A nanobody against a four-helix bundle copper-binding protein

The starting design is a 121-residue nanobody that sits against the helices of a four-helix bundle copper-binding protein from Cohnella candidum, with its framework reaching the target's C-terminal tail. All structures and binding outcomes described here are computer predictions, not measurements.

Target sequence: MDDAALQNCIRECMQCVQACNRCYYSCLNEEDPGMMKDCIRLDRECASICFYAADALSRGTPFSASIAELCAQICDACGEECARHEHEHCKRCAEVCRSCAEACRRIAAPAA

Starting nanobody: EVQLVESGGGLVQPGGSLRLSCAASGSILSAYYKAWYRQAPGKGRELVAGIHSDGFKIYADSVKGRFTISRDNAKNTLYLQMNSLRPEDTAVYYCAFFLYDGRRIEILHYWGQGTLVTVSS

Predicted starting complex, target first:
């Protein structure tokens, strides 16, 4: 595995944790949080998996390909859901999630 | 039901070119990401190139400058132009379409059956 790709993935995951948690907080403060419930749920999922991925990848987990695959899928879902909304925090979260998912795909080994 | 069918693989000499096509049938107009993956014997499946719905393209470092991903949305077709082929590009190439179902909060993955590319002198 390319060490540069691994280090970049770790970095992207940490940035994604921050962006998703910021988006989570901002969604809860919207005038109609009910419209934001899927973003809120997915922000929590994405921040959690990205935090775990950054931790596990940093310590040389033997499960890097599987963790990265799941992380990419969750980042995709979070990014696509956030992209449905015009709020600035949603747009930023979607951008960071796309970048993180791409970094994860470079490490991931999806099953057929 | 969505089906993806790859074509265009074959045997080619080093330095040669091939163009892969992935024809999609069914209702898949909402894919947010389309990509080519490859799997060499005894190895895991790896990303080759991807294209997002807004046109942003992504390439693996090993193929950058040699391969070009493109699409024709009117024909529901994804392409991979492969130039300056090397023996290490030998693999089964798969196309994949990624969809997000916001009602089910679900990522749906559709894969073709693959097309073999062999680069050998």
């Amino acid at each position: 595995m390319d060490d540069a790709a691994l280090q970049n993935c770790i970095r992207e995951c940490m940035q994604c944790v921050q962006a998703c948690n910021r988006c989570y907080y901002s969604c809860l403060n919207e005038e109609d949080p009910g419209m934001m419930k899927d973003c809120i749920r997915l922000d929590r999922e994405c921040a959690s998996i990205c935090f775990y991925a950054a931790d596990a990848l940093s310590r040389g987990t033997p499960f890097s390909a599987s963790i990265a695959e799941l992380c990419a899928q969750i980042c995709d879902a979070c990014g696509e859901e956030c992209a449905r909304h015009e709020h600035e925090h949603c747009k930023r979260c979607a951008e960071v999630c796309r970048s993180c998912a791409e970094a994860c795909r470079r490490i991931a080994a999806p099953a057929a | 039901e969505v089906q993806l069918v790859e074509s265009g693989g074959g045997l080619v000499q080093p330095g040669g070119s091939l163009r892969l096509s992935c024809a999609a049938s069914g209702s898949i107009l909402s894919a947010y990401y389309k990509a080519w993956y490859r799997q060499a014997p005894g190895k895991g499946r790896e990303l080759v190139a991807g294209i997002h719905s807004d046109g942003f393209k992504i390439y693996a470092d090993s193929v950058k400058g040699r391969f070009t991903i493109s699409r024709d949305n009117a024909k529901n077709t994804l392409y991979l132009q492969m130039n300056s082929l090397r023996p290490e590009d030998t693999a089964v190439y798969y196309c994949a379409f990624f969809l997000y179902d916001g009602r089910r909060i679900e990522i749906l993955h559709y894969w073709g059956q693959g097309t073999l590319v062999t680069v050998s002198s």

Numbering runs sequentially along each chain and follows no antibody scheme. The binder's CDR3 lies over a largely acidic surface that includes target Asp38, Asp76, Glu80 and Glu81. CDR1 spans target Asp76, Glu80 and Arg105, while CDR2 meets target Arg98, Glu102 and Arg106. Mutations are always in the binder, and each variant is compared with the baseline, the best design so far.

What does Tyr32Arg + Tyr33Phe + Tyr100Trp + Gly102Arg do? Tyr32 hydrogen-bonds to target Asp76 and rests against it and Glu80, while Tyr33 leans on target Arg105. Tyr100 covers target Ala77, Glu80 and Glu81, hydrogen-bonding to the last, and Gly102 grazes target Asp38, Glu81 and Arg84. Predicted binding is far weaker, and the variant has no reliable placement. Losing three interface tyrosines may outweigh any attraction between the new arginines and the acidic surface.

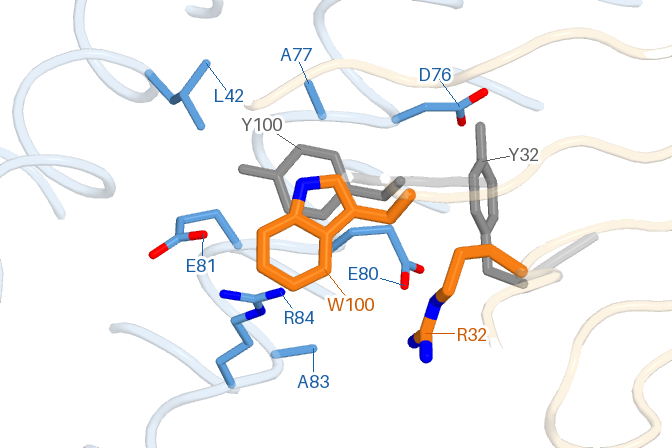
Tyr100Trp and Tyr32Arg overlaid on the baseline pose near target Asp76, Glu80 and Glu81, with old side chains gray, new ones orange and target residues blue. In every panel, a dashed line is a polar contact in that particular model; only those that persist from model to model count as bonds in the text.

How does Gly102Ser fare alone? This CDR3 glycine has no side chain and only skims the target. The mutation is predicted to boost binding, and the variant becomes the baseline. Ser102 now rests against target Arg84, so a small side chain probably fills space that glycine leaves open.

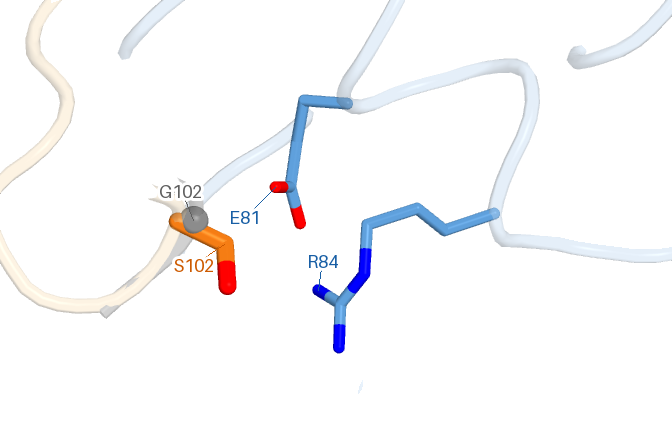
Gly102Ser beside target Glu81 and Arg84.

What about Tyr32Ser + Tyr100Lys + Ser102Asp? The tyrosines hydrogen-bond to target Asp76 and Glu81, respectively, and the serine touches target Arg84. Predicted affinity falls sharply, leaving no trustworthy pose. The new charges look complementary to the target, but may not make up for two lost rings.

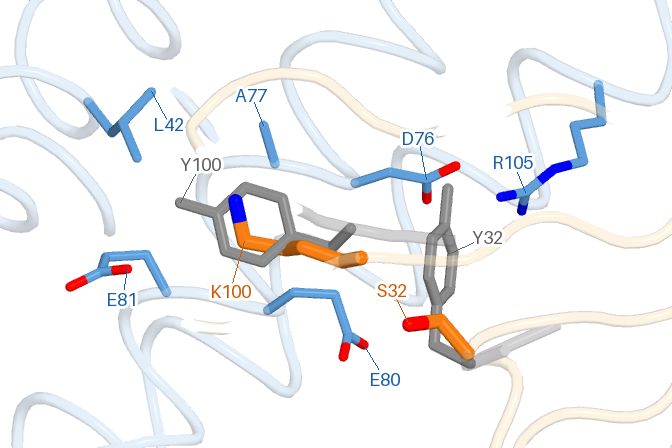
Tyr100Lys and Tyr32Ser overlaid on the baseline pose near target Asp76, Glu80 and Glu81.

What follows from Tyr33Lys + His52Tyr + Ile105Leu + His109Met? Tyr33 contacts target Arg105, and His52 touches target Arg98 and, in this baseline, hydrogen-bonds to Glu102. In CDR3, Ile105 meets target Asp38 and Leu42, and His109 meets target Gln73. The variant ranks far lower, and its position is uncertain. A lysine beside target Arg105 could be repelled, though no mutation is tested separately here.

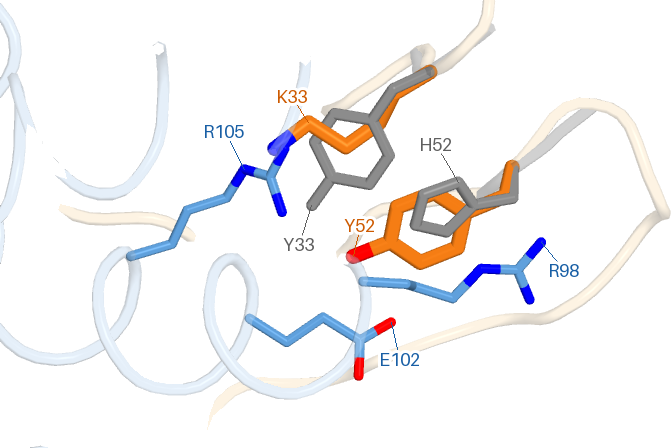
His52Tyr and Tyr33Lys overlaid on the baseline pose near target Arg98, Glu102 and Arg105.

How does Tyr100Arg do by itself? The tyrosine lies across target Ala77, Glu80 and Glu81. Predicted binding is much weaker, with no dependable pose. Arginine could pair with the glutamates, so the loss suggests that the ring's shape and its hydrogen bond matter more here than opposite charge.

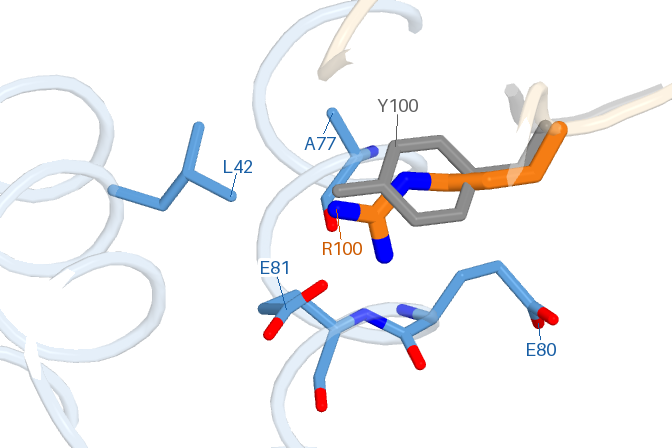
Tyr100Arg overlaid on the baseline pose near target Ala77, Glu80 and Glu81.

What is the effect of Tyr32Trp? This CDR1 tyrosine contacts target Asp76 and Glu80 and hydrogen-bonds to the aspartate. The swap is predicted to diminish binding greatly, and the complex becomes uncertain. Tryptophan is aromatic too, but it is bulkier and holds its hydrogen-bond donor elsewhere, which probably spoils the fit.

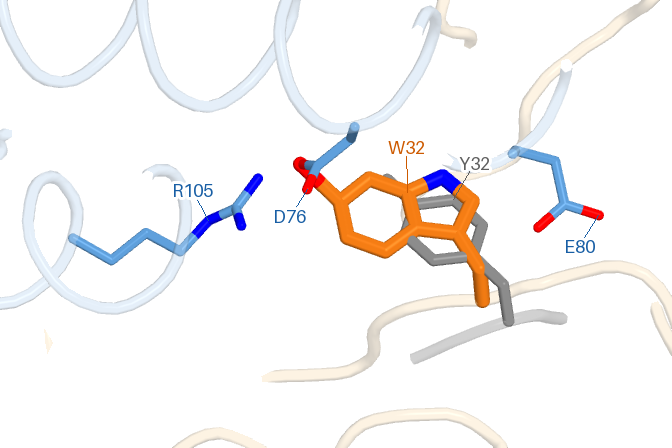
Tyr32Trp near target Asp76, Glu80 and Arg105.

Where does Tyr33Lys + Phe56Tyr + His109Met rank? Tyr33 and His109 touch target Arg105 and Gln73, respectively, while Phe56 in CDR2 only brushes target Arg98 and Glu102. It ranks far lower and cannot be placed reliably. Tyr33Lys and His109Met have now appeared together in two large losses, which casts suspicion on them without separating them.

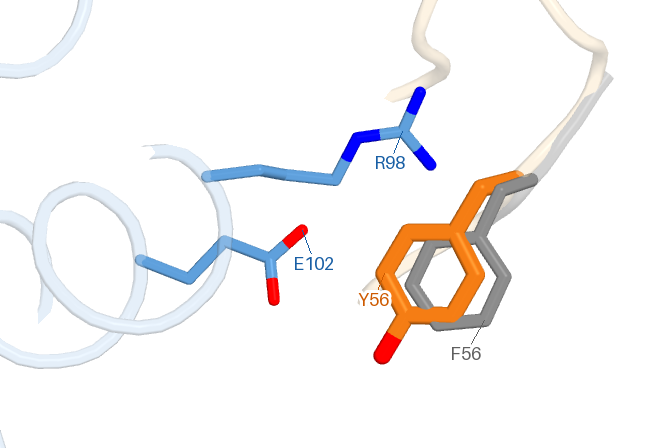
Phe56Tyr overlaid on the baseline pose near target Arg98 and Glu102.

What happens with Tyr32Trp + Ile58Leu + Phe98Tyr + Tyr100Arg? Besides the two tyrosines on the acidic surface, this changes Ile58, which rests on target Glu102, and Phe98, which skims target Asp76. Predicted affinity falls steeply, and no clear pose emerges. Tyr32Trp and Tyr100Arg each do this alone, so little is learned about the other two.

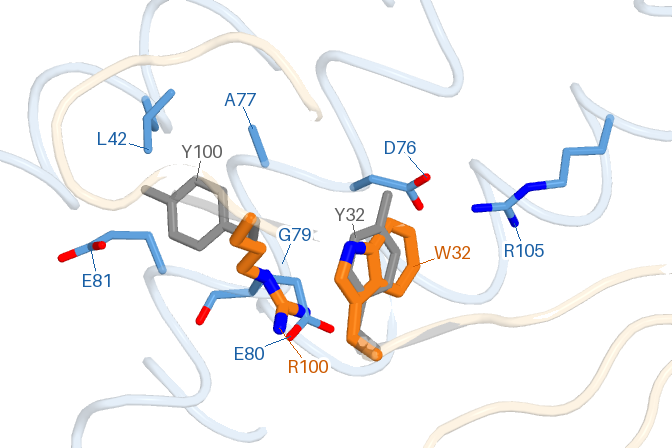
Tyr100Arg and Tyr32Trp overlaid on the baseline pose near target Asp76, Glu80 and Glu81.

What does Tyr32Asp do? The tyrosine's partners are target Asp76 and Glu80. Predicted binding is far weaker, again without a credible pose. Aspartate gives up the ring and the hydroxyl, and likely adds repulsion from both target carboxylates.

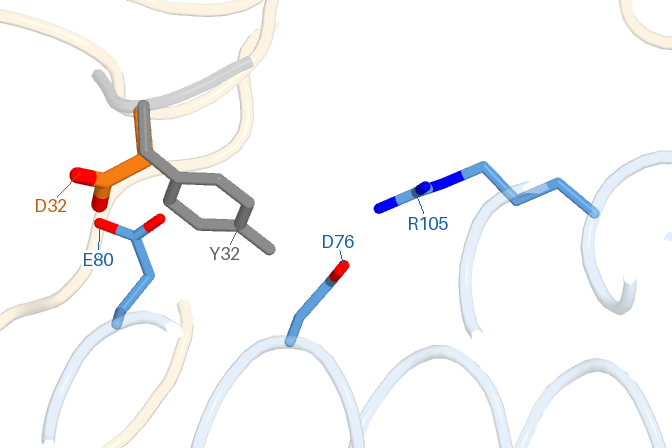
Tyr32Asp overlaid on the baseline pose near target Asp76 and Glu80.

How does His52Leu + Ile58Arg + Tyr100Trp + Ile107Thr fare? His52 and Ile58 both meet target Glu102, Tyr100 bonds to target Glu81, and Ile107 in CDR3 lies on target Asp76 and Ala77. The variant ranks much lower, with its placement unresolved. Lost hydrogen bonds and reduced nonpolar contact are both plausible causes.

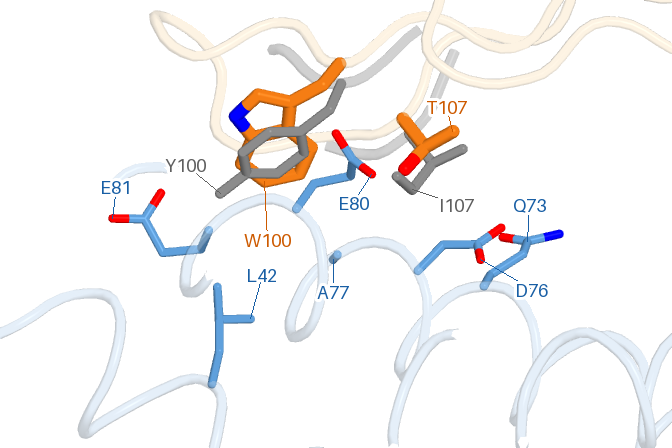
Tyr100Trp and Ile107Thr overlaid on the baseline pose near target Asp76, Ala77 and Glu81.

What comes of His52Tyr + Phe56Ser + Ile105Leu + His109Gln? His52 engages target Arg98 and Glu102, which Phe56 only brushes. Ile105 touches target Asp38 and Leu42, and His109 touches target Gln73. Predicted binding is far stronger, and this becomes the baseline.

Tyr52 lies against target Arg98 and Glu102 and hydrogen-bonds to both Glu102 and Arg105, plausibly because it reaches farther than histidine. Leu105 adds target Arg41 to its neighbors. Gln109 hydrogen-bonds to target Glu69, binder Ile107 picks up target Gln73, and Ser56 just grazes target Arg98. The gain belongs to the set as a whole. His52Tyr and Ile105Leu were also part of an earlier large loss, so a poor combination does not condemn each member.

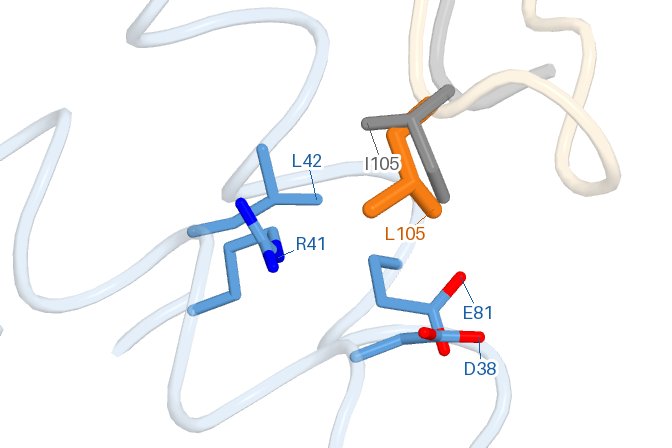
Ile105Leu among target Asp38, Arg41, Leu42 and Glu81.

What about Tyr33Leu? The tyrosine rests against target Arg105. Predicted affinity falls a long way, and the pose is no longer dependable. A broad, flat ring can lie along an arginine side chain, and branched leucine probably cannot reproduce that fit.

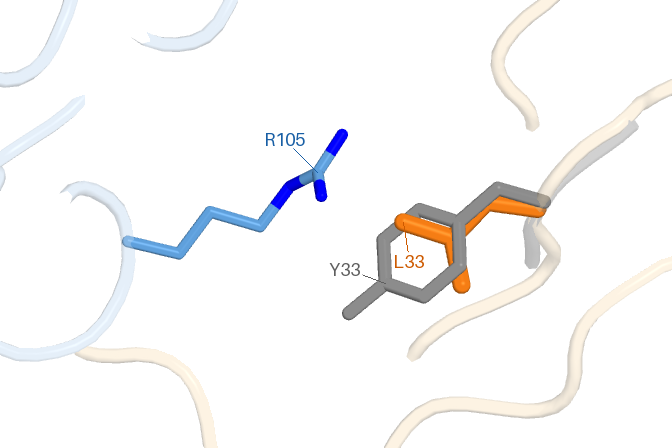
Tyr33Leu overlaid on the baseline pose beside target Arg105.

What does Leu29Ser + Ala31Ile + Ile58Phe do? The two CDR1 residues have no lasting contact with the target, while Ile58 lies on target Glu102. Predicted binding is about the same, so the baseline stays. Ser29 and Ile31 also make no steady contact, and Phe58 only skims target Glu102.

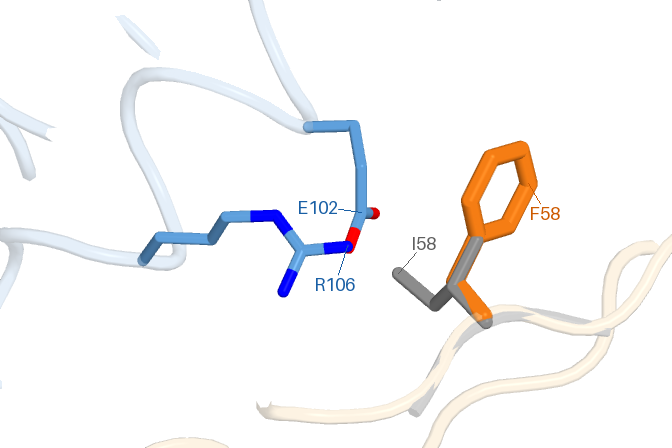
Ile58Phe near target Glu102 and Arg106.

How does Tyr32Arg + Tyr52His + Gln109Met compare? All three old residues make hydrogen bonds: Tyr32 to target Asp76, Tyr52 to target Glu102 and Arg105, and Gln109 to target Glu69. The combination is predicted to diminish binding severely and yields no reliable complex. Disturbing polar contacts in all three loops at once is a likely explanation.

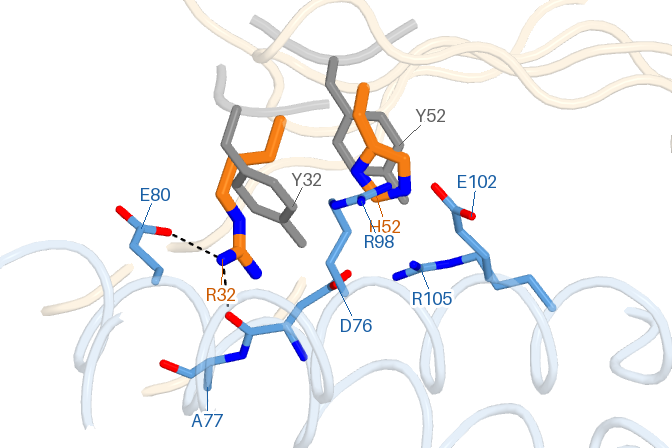
Tyr32Arg and Tyr52His near target Asp76, Glu80, Arg98, Glu102 and Arg105.

What happens with Ala31Ile + Ile58Phe + Glu106Leu? Ile58 contacts target Glu102, whereas Ala31 and the CDR3 residue Glu106 make no steady contact. Predicted affinity rises, and all three mutations enter the baseline. Phe58 now lies against target Glu102 and Arg106. Binder Leu47 gains target Arg105 and Tyr100 gains target Leu42, while Ser102 leaves target Arg84.

Ile31 and Leu106 still have no steady partner. The earlier variant with Ala31Ile + Ile58Phe made no headway, so adding Glu106Leu or keeping Leu29 may matter. Removing a negative charge from a loop facing an acidic surface could help, but the contacts do not settle it.

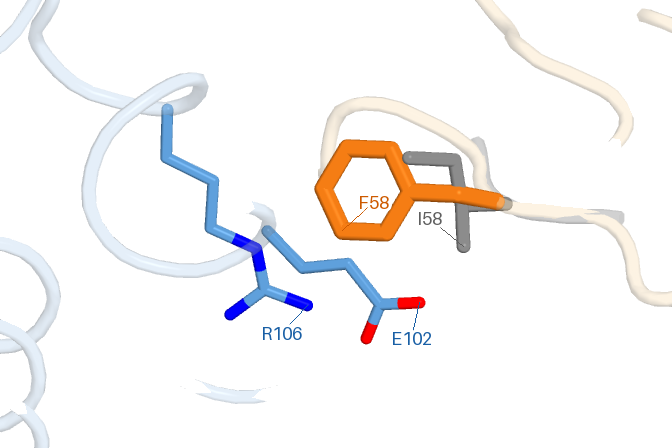
Ile58Phe near target Glu102 and Arg106.

Where does Tyr32Phe + Tyr52Ile + Phe58Tyr + Ile107Gly rank? The tyrosines hydrogen-bond to target Asp76, Glu102 and Arg105, Phe58 meets target Glu102 and Arg106, and Ile107 covers target Gln73, Asp76 and Ala77. It ranks far lower, with no convincing pose. Removing the hydroxyls at 32 and 52 and the whole side chain at 107 probably strips away too much interface.

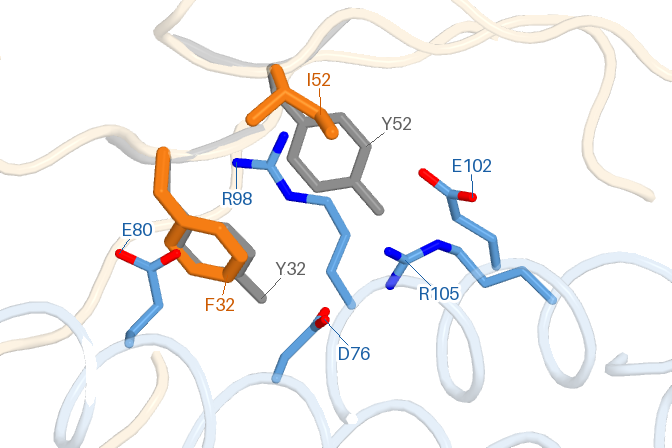
Tyr52Ile and Tyr32Phe overlaid on the baseline pose near target Asp76, Glu80, Arg98, Glu102 and Arg105.

What is the effect of Tyr32Phe + Ser56Gln + Phe58His? Tyr32 bonds to target Asp76, Ser56 grazes target Arg98, and Phe58 rests on target Glu102 and Arg106. Predicted binding is much weaker, and the placement is doubtful. Phenylalanine keeps the ring at 32 but cannot make the hydrogen bond, a possible cause, though the other mutations may contribute.

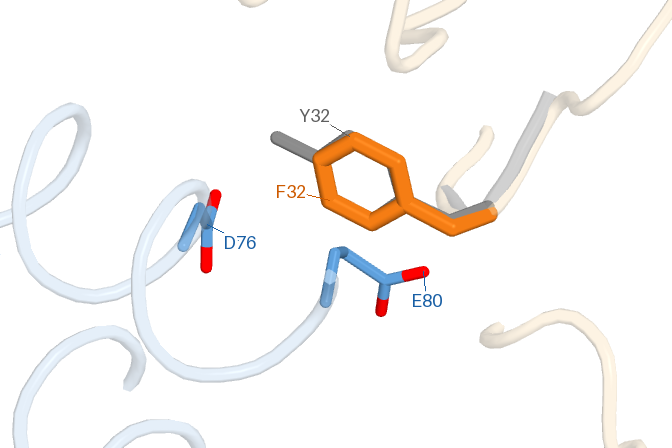
Tyr32Phe overlaid on the baseline pose near target Asp76 and Glu80.

How does Tyr33His fare? The tyrosine still leans on target Arg105. Predicted affinity falls sharply, and no secure pose is found. Together with the leucine result, this suggests that neither a smaller ring nor a nonpolar chain supplies the surface that tyrosine offers.

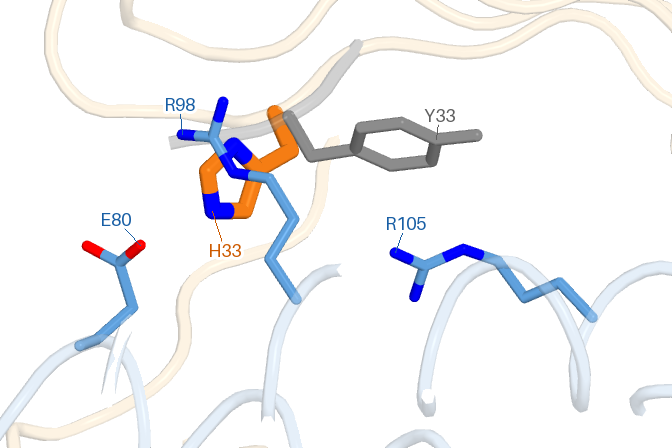
Tyr33His overlaid on the baseline pose near target Glu80, Arg98 and Arg105.

What does Tyr59Met do? This CDR2 residue begins with a backbone hydrogen bond to target Arg106, but in the current baseline only brushes it. The variant ranks about level, and the baseline is kept. Met59 has no steady contact, and binder Lys64 is no longer close to the like-charged target Arg106. The side chain at 59 seems to contribute little.

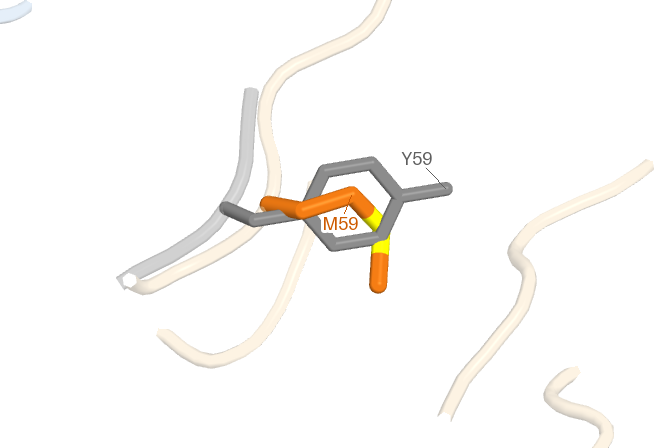
Tyr59Met, with no target residue close enough to be drawn.

The best design overall carries Ala31Ile + His52Tyr + Phe56Ser + Ile58Phe + Gly102Ser + Ile105Leu + Glu106Leu + His109Gln. It ranks far higher than the start, and its interface is predicted with confidence.

Final nanobody: EVQLVESGGGLVQPGGSLRLSCAASGSILSIYYKAWYRQAPGKGRELVAGIYSDGSKFYADSVKGRFTISRDNAKNTLYLQMNSLRPEDTAVYYCAFFLYDSRRLLILQYWGQGTLVTVSS

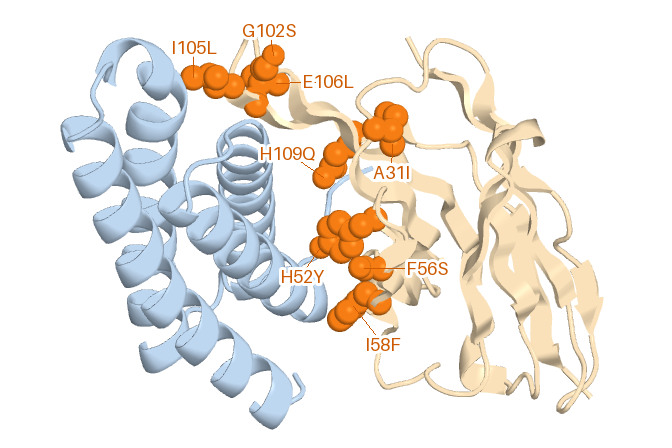
The whole final complex, with the target pale blue, the binder pale orange and side chains that differ from the start as orange spheres.

For this target, the predictions favor tyrosines that lie along charged side chains, often adding a hydrogen bond. Binder Tyr32 serves target Asp76 and Glu80, Tyr33 serves target Arg105, and Tyr100 serves target Ala77, Glu80 and Glu81. Every variant that replaces one of them ranks far lower, including single mutations at each position.

With support only from combinations, the predictions also favor Tyr52 and Phe58 around target Glu102 and its neighboring arginines, aliphatic Leu105 near target Leu42, aliphatic Ile107 over target Ala77, and polar Gln109 toward target Glu69. A small serine at binder position 102 helps when introduced, although its contact does not persist. The salt bridge from binder Asp54 to target Arg98 and the framework contacts with target Pro110 and Ala112 remain in the final design but are never tested.

The main things to avoid, by these predictions, are trading an interface tyrosine for a charge because it looks complementary, placing an acid beside target Asp76 and Glu80, and assuming that another aromatic ring will stand in for tyrosine.